The binder, an antibody Fv, covers a surface of the nickel metallochaperone HypA made mostly of beta strands, where charged side chains mix with a few hydrophobic ones and exposed backbone. All structures and outcomes here are computed, with no experimental check.

Target sequence: MHEQHLMQDVMRQIESVASREQAGEILRVRVWLGALSHFSAASFTEHFRRLAAGSCMQNASLELTKSEDIHHPDAQGVIIESIDVSPPVAGREDTKMTCSRSREC

Starting design: VH: QVQLVQSGAEVKKPGASVKVSCKASGYTYTNYEINWVRQAPGQGLEWMGWINMESGTTNYAQKVQGRVTMTADTSTSTAYMDLRSLRSDDTAVYYCARRDLLIGPGSDGGRLVWGQGTTVTVSS VL: DIVMTQTPLSLSVTPGQPASISCKSSQSLVLSSGRTYLYWYLQKPGQPPQLLIYEASNRASGVPDRFSGSGSGTDFTLKISRVEAEDVGIYYCMQDFNNPLTFGQGTKVEIK

Folding the sequences together gives this model.
């Protein structure tokens, strides 16, 4: 299982949600880390912050659940449990804050 | 043994501002949110917003948007809630509540741990 | 916003008798991971809220086993098998499934 691939999939999924919701910012992301994903909370956070830099995810509050269940069907991966977004501010059409659009998760 | 200690009671006049502090201690994980929740006399709990103590990111309740500013001083592990343009219906006990952002080994989930509360009275 | 509805809003209970509090959410609080974002708090007179039950059914450390939580989806119940004098206060359910956090209206539990 390649950590870089998992992170890219996470980022694509967040961008896809942001695009569908026409989000201004990503406020919070909840991620479930499989027991065999090879992520610690610290290592996932480090990778996420590097990839989120300069994007609508840059300041997202990151909530992590680390599973200990090595028999879970998704133990080798990660699951995005939820994404909280801010809506675009009504009445500010010439002020735009958008997340990068993602392609295929 | 996470503890949150809040600043003391305040009496204010309408139109003034109040700034409540919340100092956190007794923890090893530094990625957490401080939520602010108030309770008017005889009323239920009303969420006002949260601040991420690590990033400074904030999210405010719509009812107080524009009147509230939440800040963090990471060097002292202290959160602040500044409420402006006070009205008599802002009279309440103001709580800070810590929500940890790591769930799993050594954590009891995303539960709230509450400060003792700060009574703010707005009267002319 | 997820609306949390508690019933009843007030209970008067003879010591030693059971009590039951219902909490209904306007949408499901369960994610595909199986986690349930429903919490019960007790606010004793003059005190901040204290956690009783997390994730719908788990007792927090130090909470007596006469407290139990159950339910899934949108319908949740807190039960006290035998109410004691120290159980007096206002009980709140809370969801942390979606921003913003929302609370039920509270259920005041009194003796007698």
């Amino acid at each position: 299982m390649h950590e870089q691939h998992l992170m890219q999939d996470v980022m694509r999924q967040i961008e896809s949600v942001a695009s569908r919701e026409q989000a201004g910012e990503i406020l919070r992301v909840r991620v479930w880390l499989g027991a065999l994903s090879h992520f610690s909370a610290a290592s996932f956070t480090e990778h996420f912050r590097r990839l989120a830099a300069g994007s609508c995810m840059q300041n997202a509050s990151l909530e992590l659940t680390k599973s200990e269940d090595i028999h879970h069907p998704d133990a080798q991966g990660v699951i995005i449990e939820s994404i909280d977004v801010s809506p675009p501010v009504a009445g500010r059409e010439d002020t735009k804050m958008t997340c990068s659009r993602s392609r295929e998760c | 043994q996470v503890q949150l200690v809040q600043s003391g009671a305040e009496v204010k006049k309408p139109g003034a501002s109040v700034k409540v502090s919340c100092k956190a201690s007794g923890y090893t994980y530094t990625n957490y949110e401080i939520n602010w929740v108030r309770q008017a006399p005889g009323q239920g709990l009303e969420w006002m917003g949260w601040i991420n103590m690590e990033s400074g990111t904030t999210n405010y309740a719509q009812k107080v948007q524009g009147r509230v500013t939440m800040t963090a001083d990471t060097s002292t592990s202290t959160a602040y809630m500044d409420l402006r343009s006070l009205r008599s219906d802002d009279t309440a006990v103001y709580y800070c509540a810590r929500r940890d952002l790591l769930i799993g080994p050594g954590s009891d989930g995303g539960r709230l741990v509450w400060g003792q509360g700060t009574t703010v009275t707005v009267s002319s | 916003d997820i609306v949390m509805t508690q019933t009843p809003l007030s209970l008067s209970v003879t010591p030693g008798q059971p009590a039951s509090i219902s909490c209904k959410s306007s949408q499901s609080l369960v994610l595909s991971s199986g986690r349930t974002y429903l919490y019960w708090y007790l606010q004793k007179p003059g005190q901040p809220p204290q956690l009783l039950i997390y994730e719908a059914s788990n007792r927090a450390s130090g909470v007596p086993d006469r407290f139990s939580g159950s339910g899934s989806g949108t319908d949740f119940t807190l039960k006290i098998s035998r109410v004691e004098a120290e159980d007096v206060g206002i009980y709140y359910c809370m969801q942390d499934f979606n921003n913003p956090l929302t609370f039920g209206q509270g259920t005041k539990v009194e003796i007698k």

Binder residues are marked HC (heavy chain) or LC (light chain), and unmarked residues are the target's. Numbering is sequential along each chain rather than by an antibody scheme. At the start, CDR-H2 covers Leu27 and Ser61, CDR-H3 runs along the Glu63 to Lys66 strand, and the LC meets Arg30 and Glu81.

## Round 1: HC 55, LC 99

Changing HC serine 55 to threonine and LC asparagine 99 to threonine is predicted to improve binding. HC Ser55 only grazes Asn59, whereas threonine, with its extra methyl, rests against it and hydrogen-bonds to its backbone. In CDR-L3, LC 99 stays marginal, brushing Asp84 and now also Arg28 and Lys96. Neither edit is isolated, and both enter the running best.

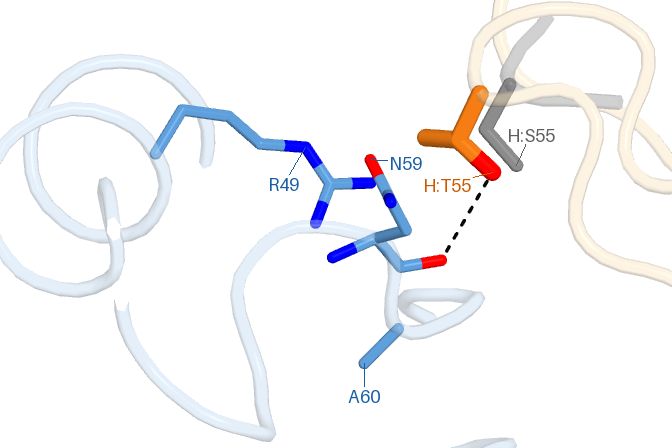
HC serine 55 (old, gray) to threonine (new, orange), with target Arg49, Asn59 and Ala60 in blue. Each close-up shows one of several predicted models, with close polar atoms joined by dashes; some don't hold up in repeat predictions, and the text doesn't count them.

## Round 2: HC 99, HC 111

HC arginine 99 to threonine with HC arginine 111 to alanine leaves predicted binding about level, so the running best stays. In CDR-H3, HC Arg99 forms a salt bridge with Glu63 but sits near the positive Arg28 and Arg30. Threonine removes both attraction and repulsion, which may cancel. HC 111 has no stable contact either way.

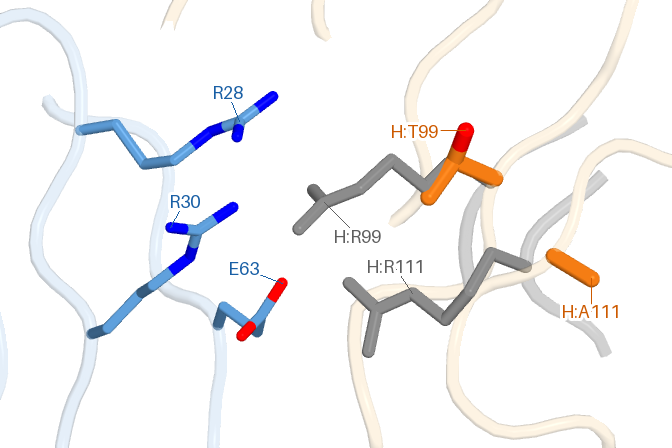
HC arginine 99 to threonine and HC arginine 111 to alanine, with Arg28, Arg30 and Glu63.

## Round 3: HC 101, HC 103

The calculation is about indifferent to HC leucine 101 to lysine plus HC isoleucine 103 to tyrosine, and neither is kept. The original CDR-H3 residues lie against Leu62, Glu63 and Thr65 and pair with the backbone of Leu64 and Lys66. Their replacements make no lasting contact, the binder shifts, and HC Glu33 loses Arg28 and Ser61. One new backbone bond, from LC Phe97 to Arg28, hardly explains why this costs so little.

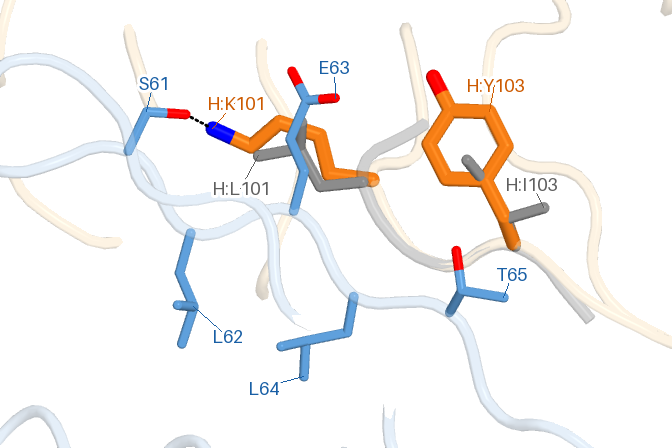
HC leucine 101 to lysine and HC isoleucine 103 to tyrosine, with Ser61 through Thr65.

## Round 4: HC 101, LC 33

HC leucine 101 to lysine with LC serine 33 to histidine is strongly disfavored by the calculation and is dropped. Beforehand, HC Leu101 pairs with Leu64, and LC Ser33 in CDR-L1 hydrogen-bonds to Glu81. Afterward, the binder cannot be placed reliably. Since the lysine is tolerated in round 3, the bulkier histidine or the combination may be responsible.

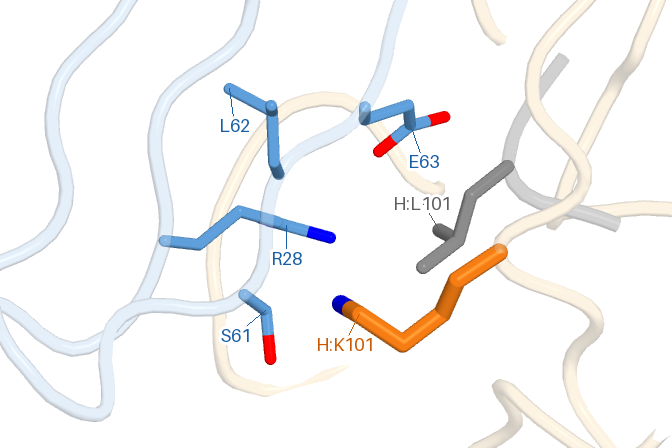
HC leucine 101 to lysine, with Arg28, Ser61, Leu62 and Glu63.

## Round 5: HC 59, HC 103

HC asparagine 59 to phenylalanine and HC isoleucine 103 to leucine are together predicted to impair binding and are discarded. Locally, little suffers: phenylalanine in CDR-H2 meets Leu27 more fully, and leucine retains the strand contacts. However, the binder moves, and the cost may lie elsewhere, including the broken salt bridge between LC Asp96 and Arg30.

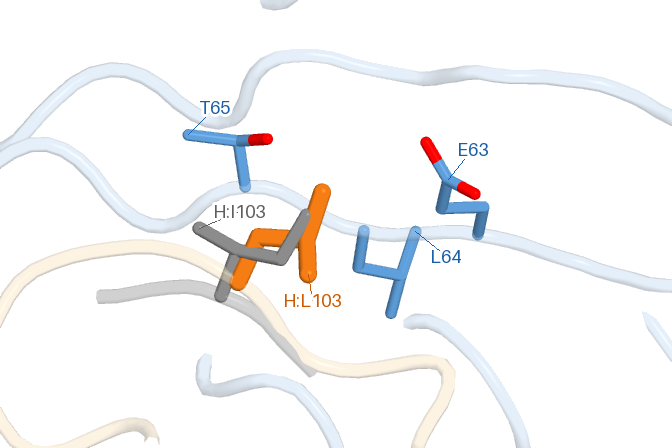
HC isoleucine 103 to leucine, with Glu63, Leu64 and Thr65.

## Round 6: HC 50, LC 35

The calculation heavily disfavors HC tryptophan 50 to threonine with LC arginine 35 to phenylalanine, so the running best stands. HC Trp50 spans Leu27, Arg28 and Ser61, while LC Arg35 makes a salt bridge to Glu63 and a hydrogen bond to Thr65. Neither replacement holds a contact, and HC Asn52 also loses Ser61. Threonine is probably too small to replace the broad indole, though either edit could contribute.

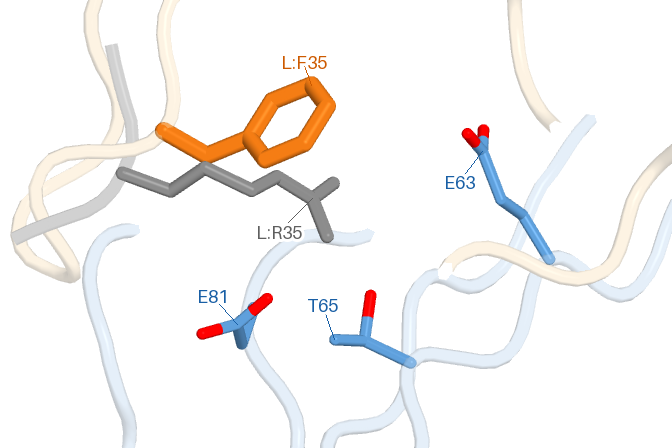
LC arginine 35 to phenylalanine, with Glu63, Thr65 and Glu81.

## Round 7: HC 52, HC 111

HC asparagine 52 to leucine with HC arginine 111 to threonine is predicted to impair binding and is set aside. Leucine still touches Ser61 but cannot reproduce the amide's hydrogen bond. The binder shifts, and HC Thr55 loses Asn59. HC 111 has no stable contact before or after, making the CDR-H2 edit the likelier cause.

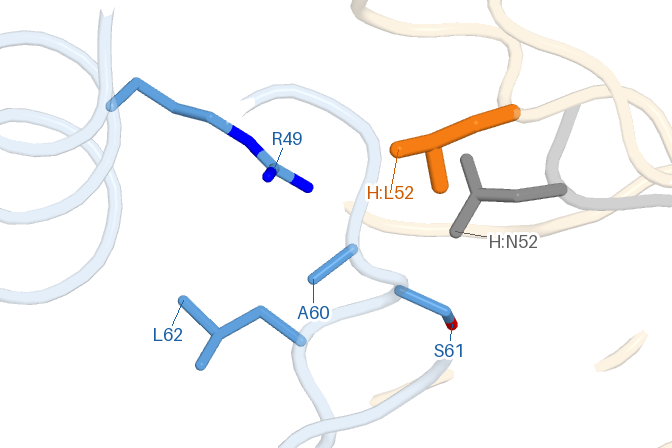
HC asparagine 52 to leucine, with Arg49, Ala60, Ser61 and Leu62.

## Round 8: HC 55, LC 35

Predicted binding hardly changes with HC threonine 55 to serine and LC arginine 35 to tyrosine, and neither is adopted. This time serine makes the same Asn59 contacts as threonine, suggesting that the methyl is optional. Tyrosine gives up the Glu63 salt bridge and only skims Thr65, so LC Arg35 also looks replaceable here.

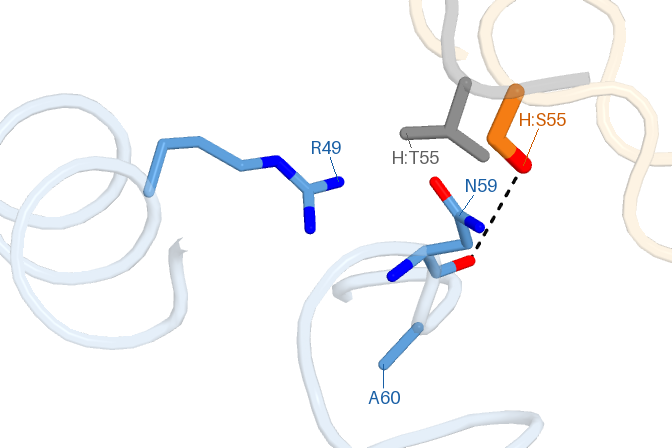
HC threonine 55 to serine, with Arg49, Asn59 and Ala60.

## Round 9: HC 103, LC 32

HC isoleucine 103 to valine with LC serine 32 to proline is favored by the calculation, and both join the running best. Valine preserves the strand contacts. Proline rests on Glu81, where serine has no lasting contact, and the neighboring LC Ser33 gains backbone hydrogen bonds with His72 and Glu81. Proline's rigid ring may hold CDR-L1 in a suitable shape.

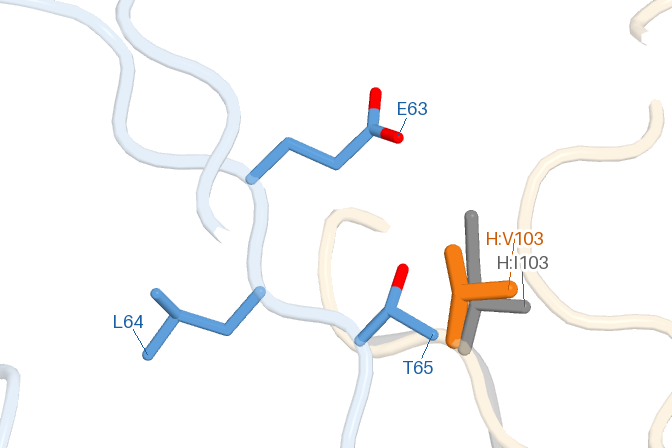
HC isoleucine 103 to valine, with Glu63, Leu64 and Thr65.

## Round 10: HC 57, LC 96

HC threonine 57 to alanine with LC aspartate 96 to asparagine is predicted to impair binding severely and is rejected. In CDR-H2, alanine loses both the Leu27 contact and the hydrogen bond to the Asn59 backbone. In CDR-L3, neutral asparagine still hydrogen-bonds to Arg30 but forfeits the salt bridge. Lost packing and lost charge could both matter.

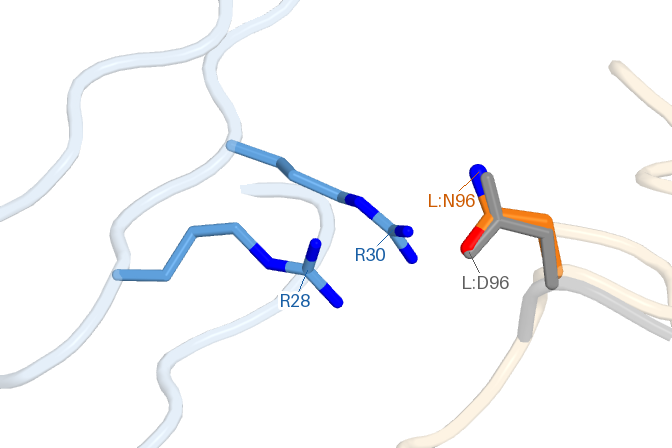
LC aspartate 96 to asparagine, with Arg28 and Arg30.

## Round 11: LC 32, LC 35

The calculation disfavors LC proline 32 to serine with LC arginine 35 to tyrosine, leaving the running best in place. Tyrosine lies against Trp32 and Thr65 without arginine's hydrogen bond, and serine merely brushes Ile79 and Glu81. LC Ser33 loses its His72 bond, and LC Asp96 its salt bridge. Because tyrosine is tolerated in round 8, suspicion falls on removing the proline.

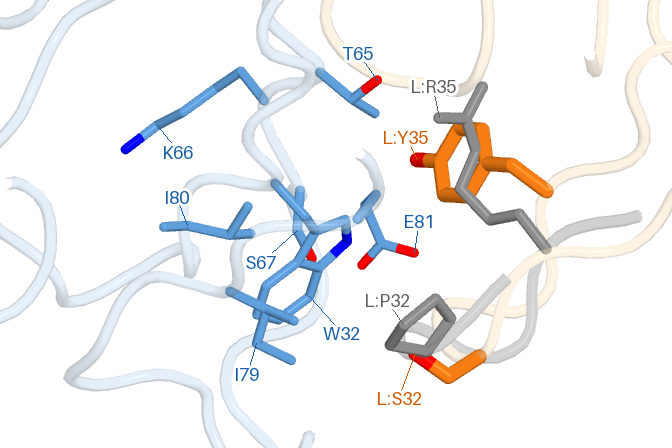
LC proline 32 to serine and LC arginine 35 to tyrosine, with Trp32, Thr65, Ile79 and Glu81.

## Round 12: HC 57, LC 97

HC threonine 57 to valine and LC phenylalanine 97 to arginine are together predicted to improve binding and are carried forward. Valine replaces a hydroxyl with a methyl, giving up a hydrogen bond while nestling against Leu27 and Asn59. LC 97 bonds to Arg30 through its backbone either way. Hydrogen bonds from LC Arg35 and LC Tyr37 also disappear, so the contacts do not readily explain the gain.

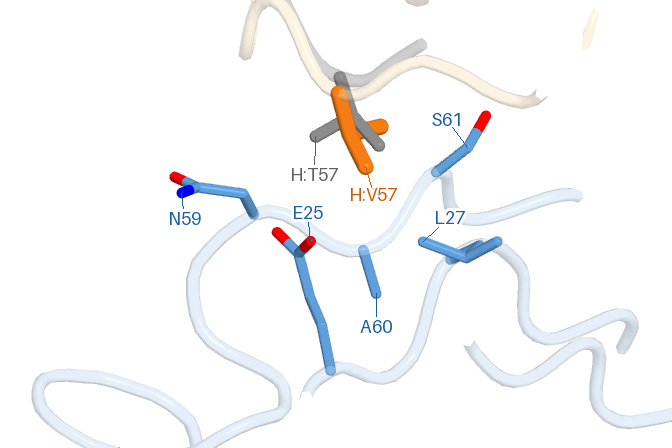
HC threonine 57 to valine, with Glu25, Leu27, Asn59 and Ser61.

## Round 13: HC 99, LC 33

HC arginine 99 to valine with LC serine 33 to lysine is disfavored by the calculation and is not kept. Valine sheds arginine's mixed charge interactions, much as threonine does in round 2. Lysine reaches Ile79 but abandons serine's contacts with Trp32, His72 and Glu81, and LC Pro32 leaves Glu81 too. Despite its complementary charge, lysine may be too long here.

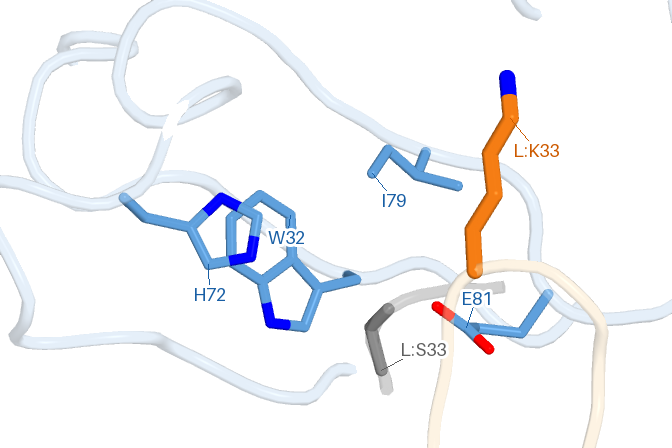
LC serine 33 to lysine, with Trp32, His72, Ile79 and Glu81.

## Round 14: HC 31, HC 99

HC asparagine 31 to tryptophan plus HC arginine 99 to threonine is roughly neutral in the calculation, so the running best holds. In CDR-H1, a faint Leu62 contact vanishes, while threonine only grazes Glu63. CDR-H3 loses contacts with Lys66 and Glu68, perhaps offset by new polar contacts from LC Arg35 and LC Tyr37.

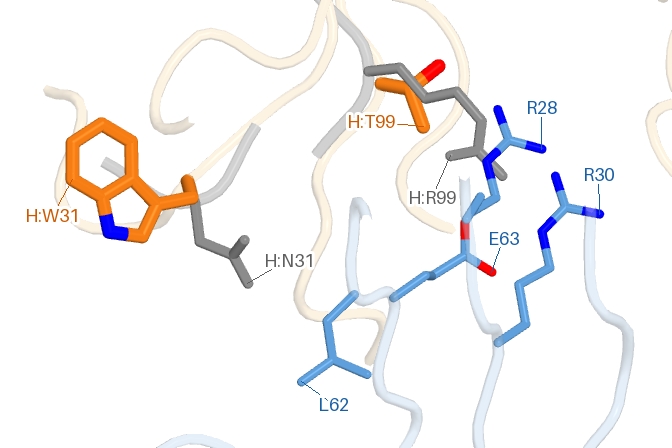
HC asparagine 31 to tryptophan and HC arginine 99 to threonine, with Arg28, Arg30, Leu62 and Glu63.

## Round 15: HC 103, LC 33

HC valine 103 to isoleucine with LC serine 33 to asparagine leaves predicted binding essentially unchanged, and neither is retained. Isoleucine keeps the backbone pairing and adds contact with Glu63. Asparagine loses serine's hydrogen bonds but stays against Trp32 and Glu81, hinting that fit matters more there than those particular bonds.

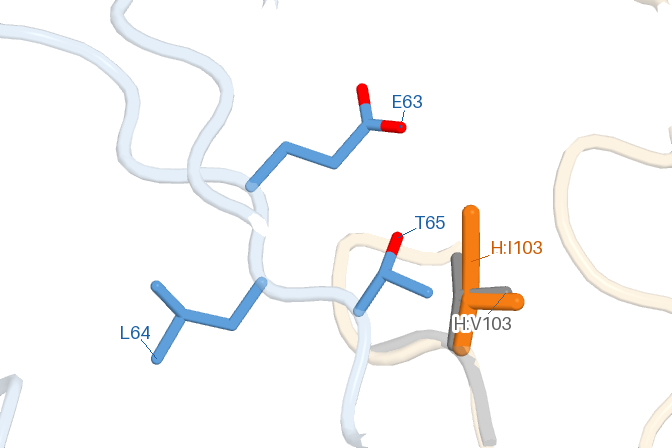
HC valine 103 to isoleucine, with Glu63, Leu64 and Thr65.

## The overall best

The design from round 12 is predicted to bind far better than the start. It carries HC Thr55, HC Val57, HC Val103, LC Pro32, LC Arg97 and LC Thr99.

Its sequence: VH: QVQLVQSGAEVKKPGASVKVSCKASGYTYTNYEINWVRQAPGQGLEWMGWINMETGVTNYAQKVQGRVTMTADTSTSTAYMDLRSLRSDDTAVYYCARRDLLVGPGSDGGRLVWGQGTTVTVSS VL: DIVMTQTPLSLSVTPGQPASISCKSSQSLVLPSGRTYLYWYLQKPGQPPQLLIYEASNRASGVPDRFSGSGSGTDFTLKISRVEAEDVGIYYCMQDRNTPLTFGQGTKVEIK

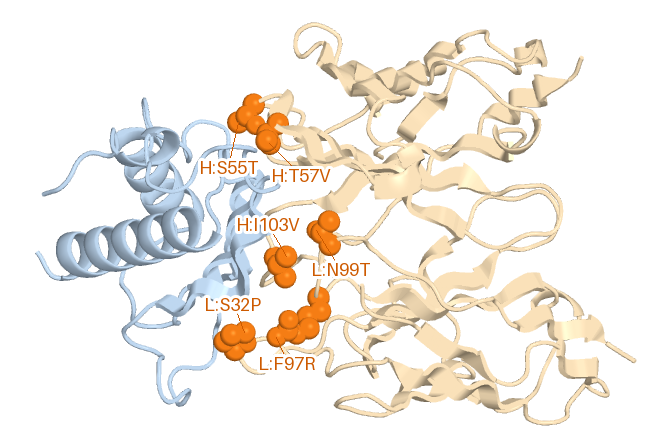
The whole complex, with the target pale blue, the binder pale orange and the changed side chains as orange spheres.

## What this surface wants

Over Leu27, Arg28, Asn59 and Ser61, the predictions favor a broad aromatic at HC 50, a hydrogen-bonding amide at HC 52, a small hydroxyl residue at HC 55 and a beta-branched one at HC 57. Acidic HC Glu33 and LC Asp96 complement Arg28 and Arg30.

HC 101 and HC 103 pair with the backbone of Leu64 and Lys66, with valine or isoleucine suiting HC 103, although round 3 suggests this pairing is not indispensable. Near Glu81, the predictions favor proline at LC 32 and a compact polar residue at LC 33. HC 31, HC 99 and LC 35 appear more permissive.

Because the edits come in pairs, these preferences are inferences. On that basis, the predictions argue against shrinking HC 50 or HC 57, making HC 52 hydrophobic, neutralizing LC 96, or placing a long or bulky side chain at LC 33.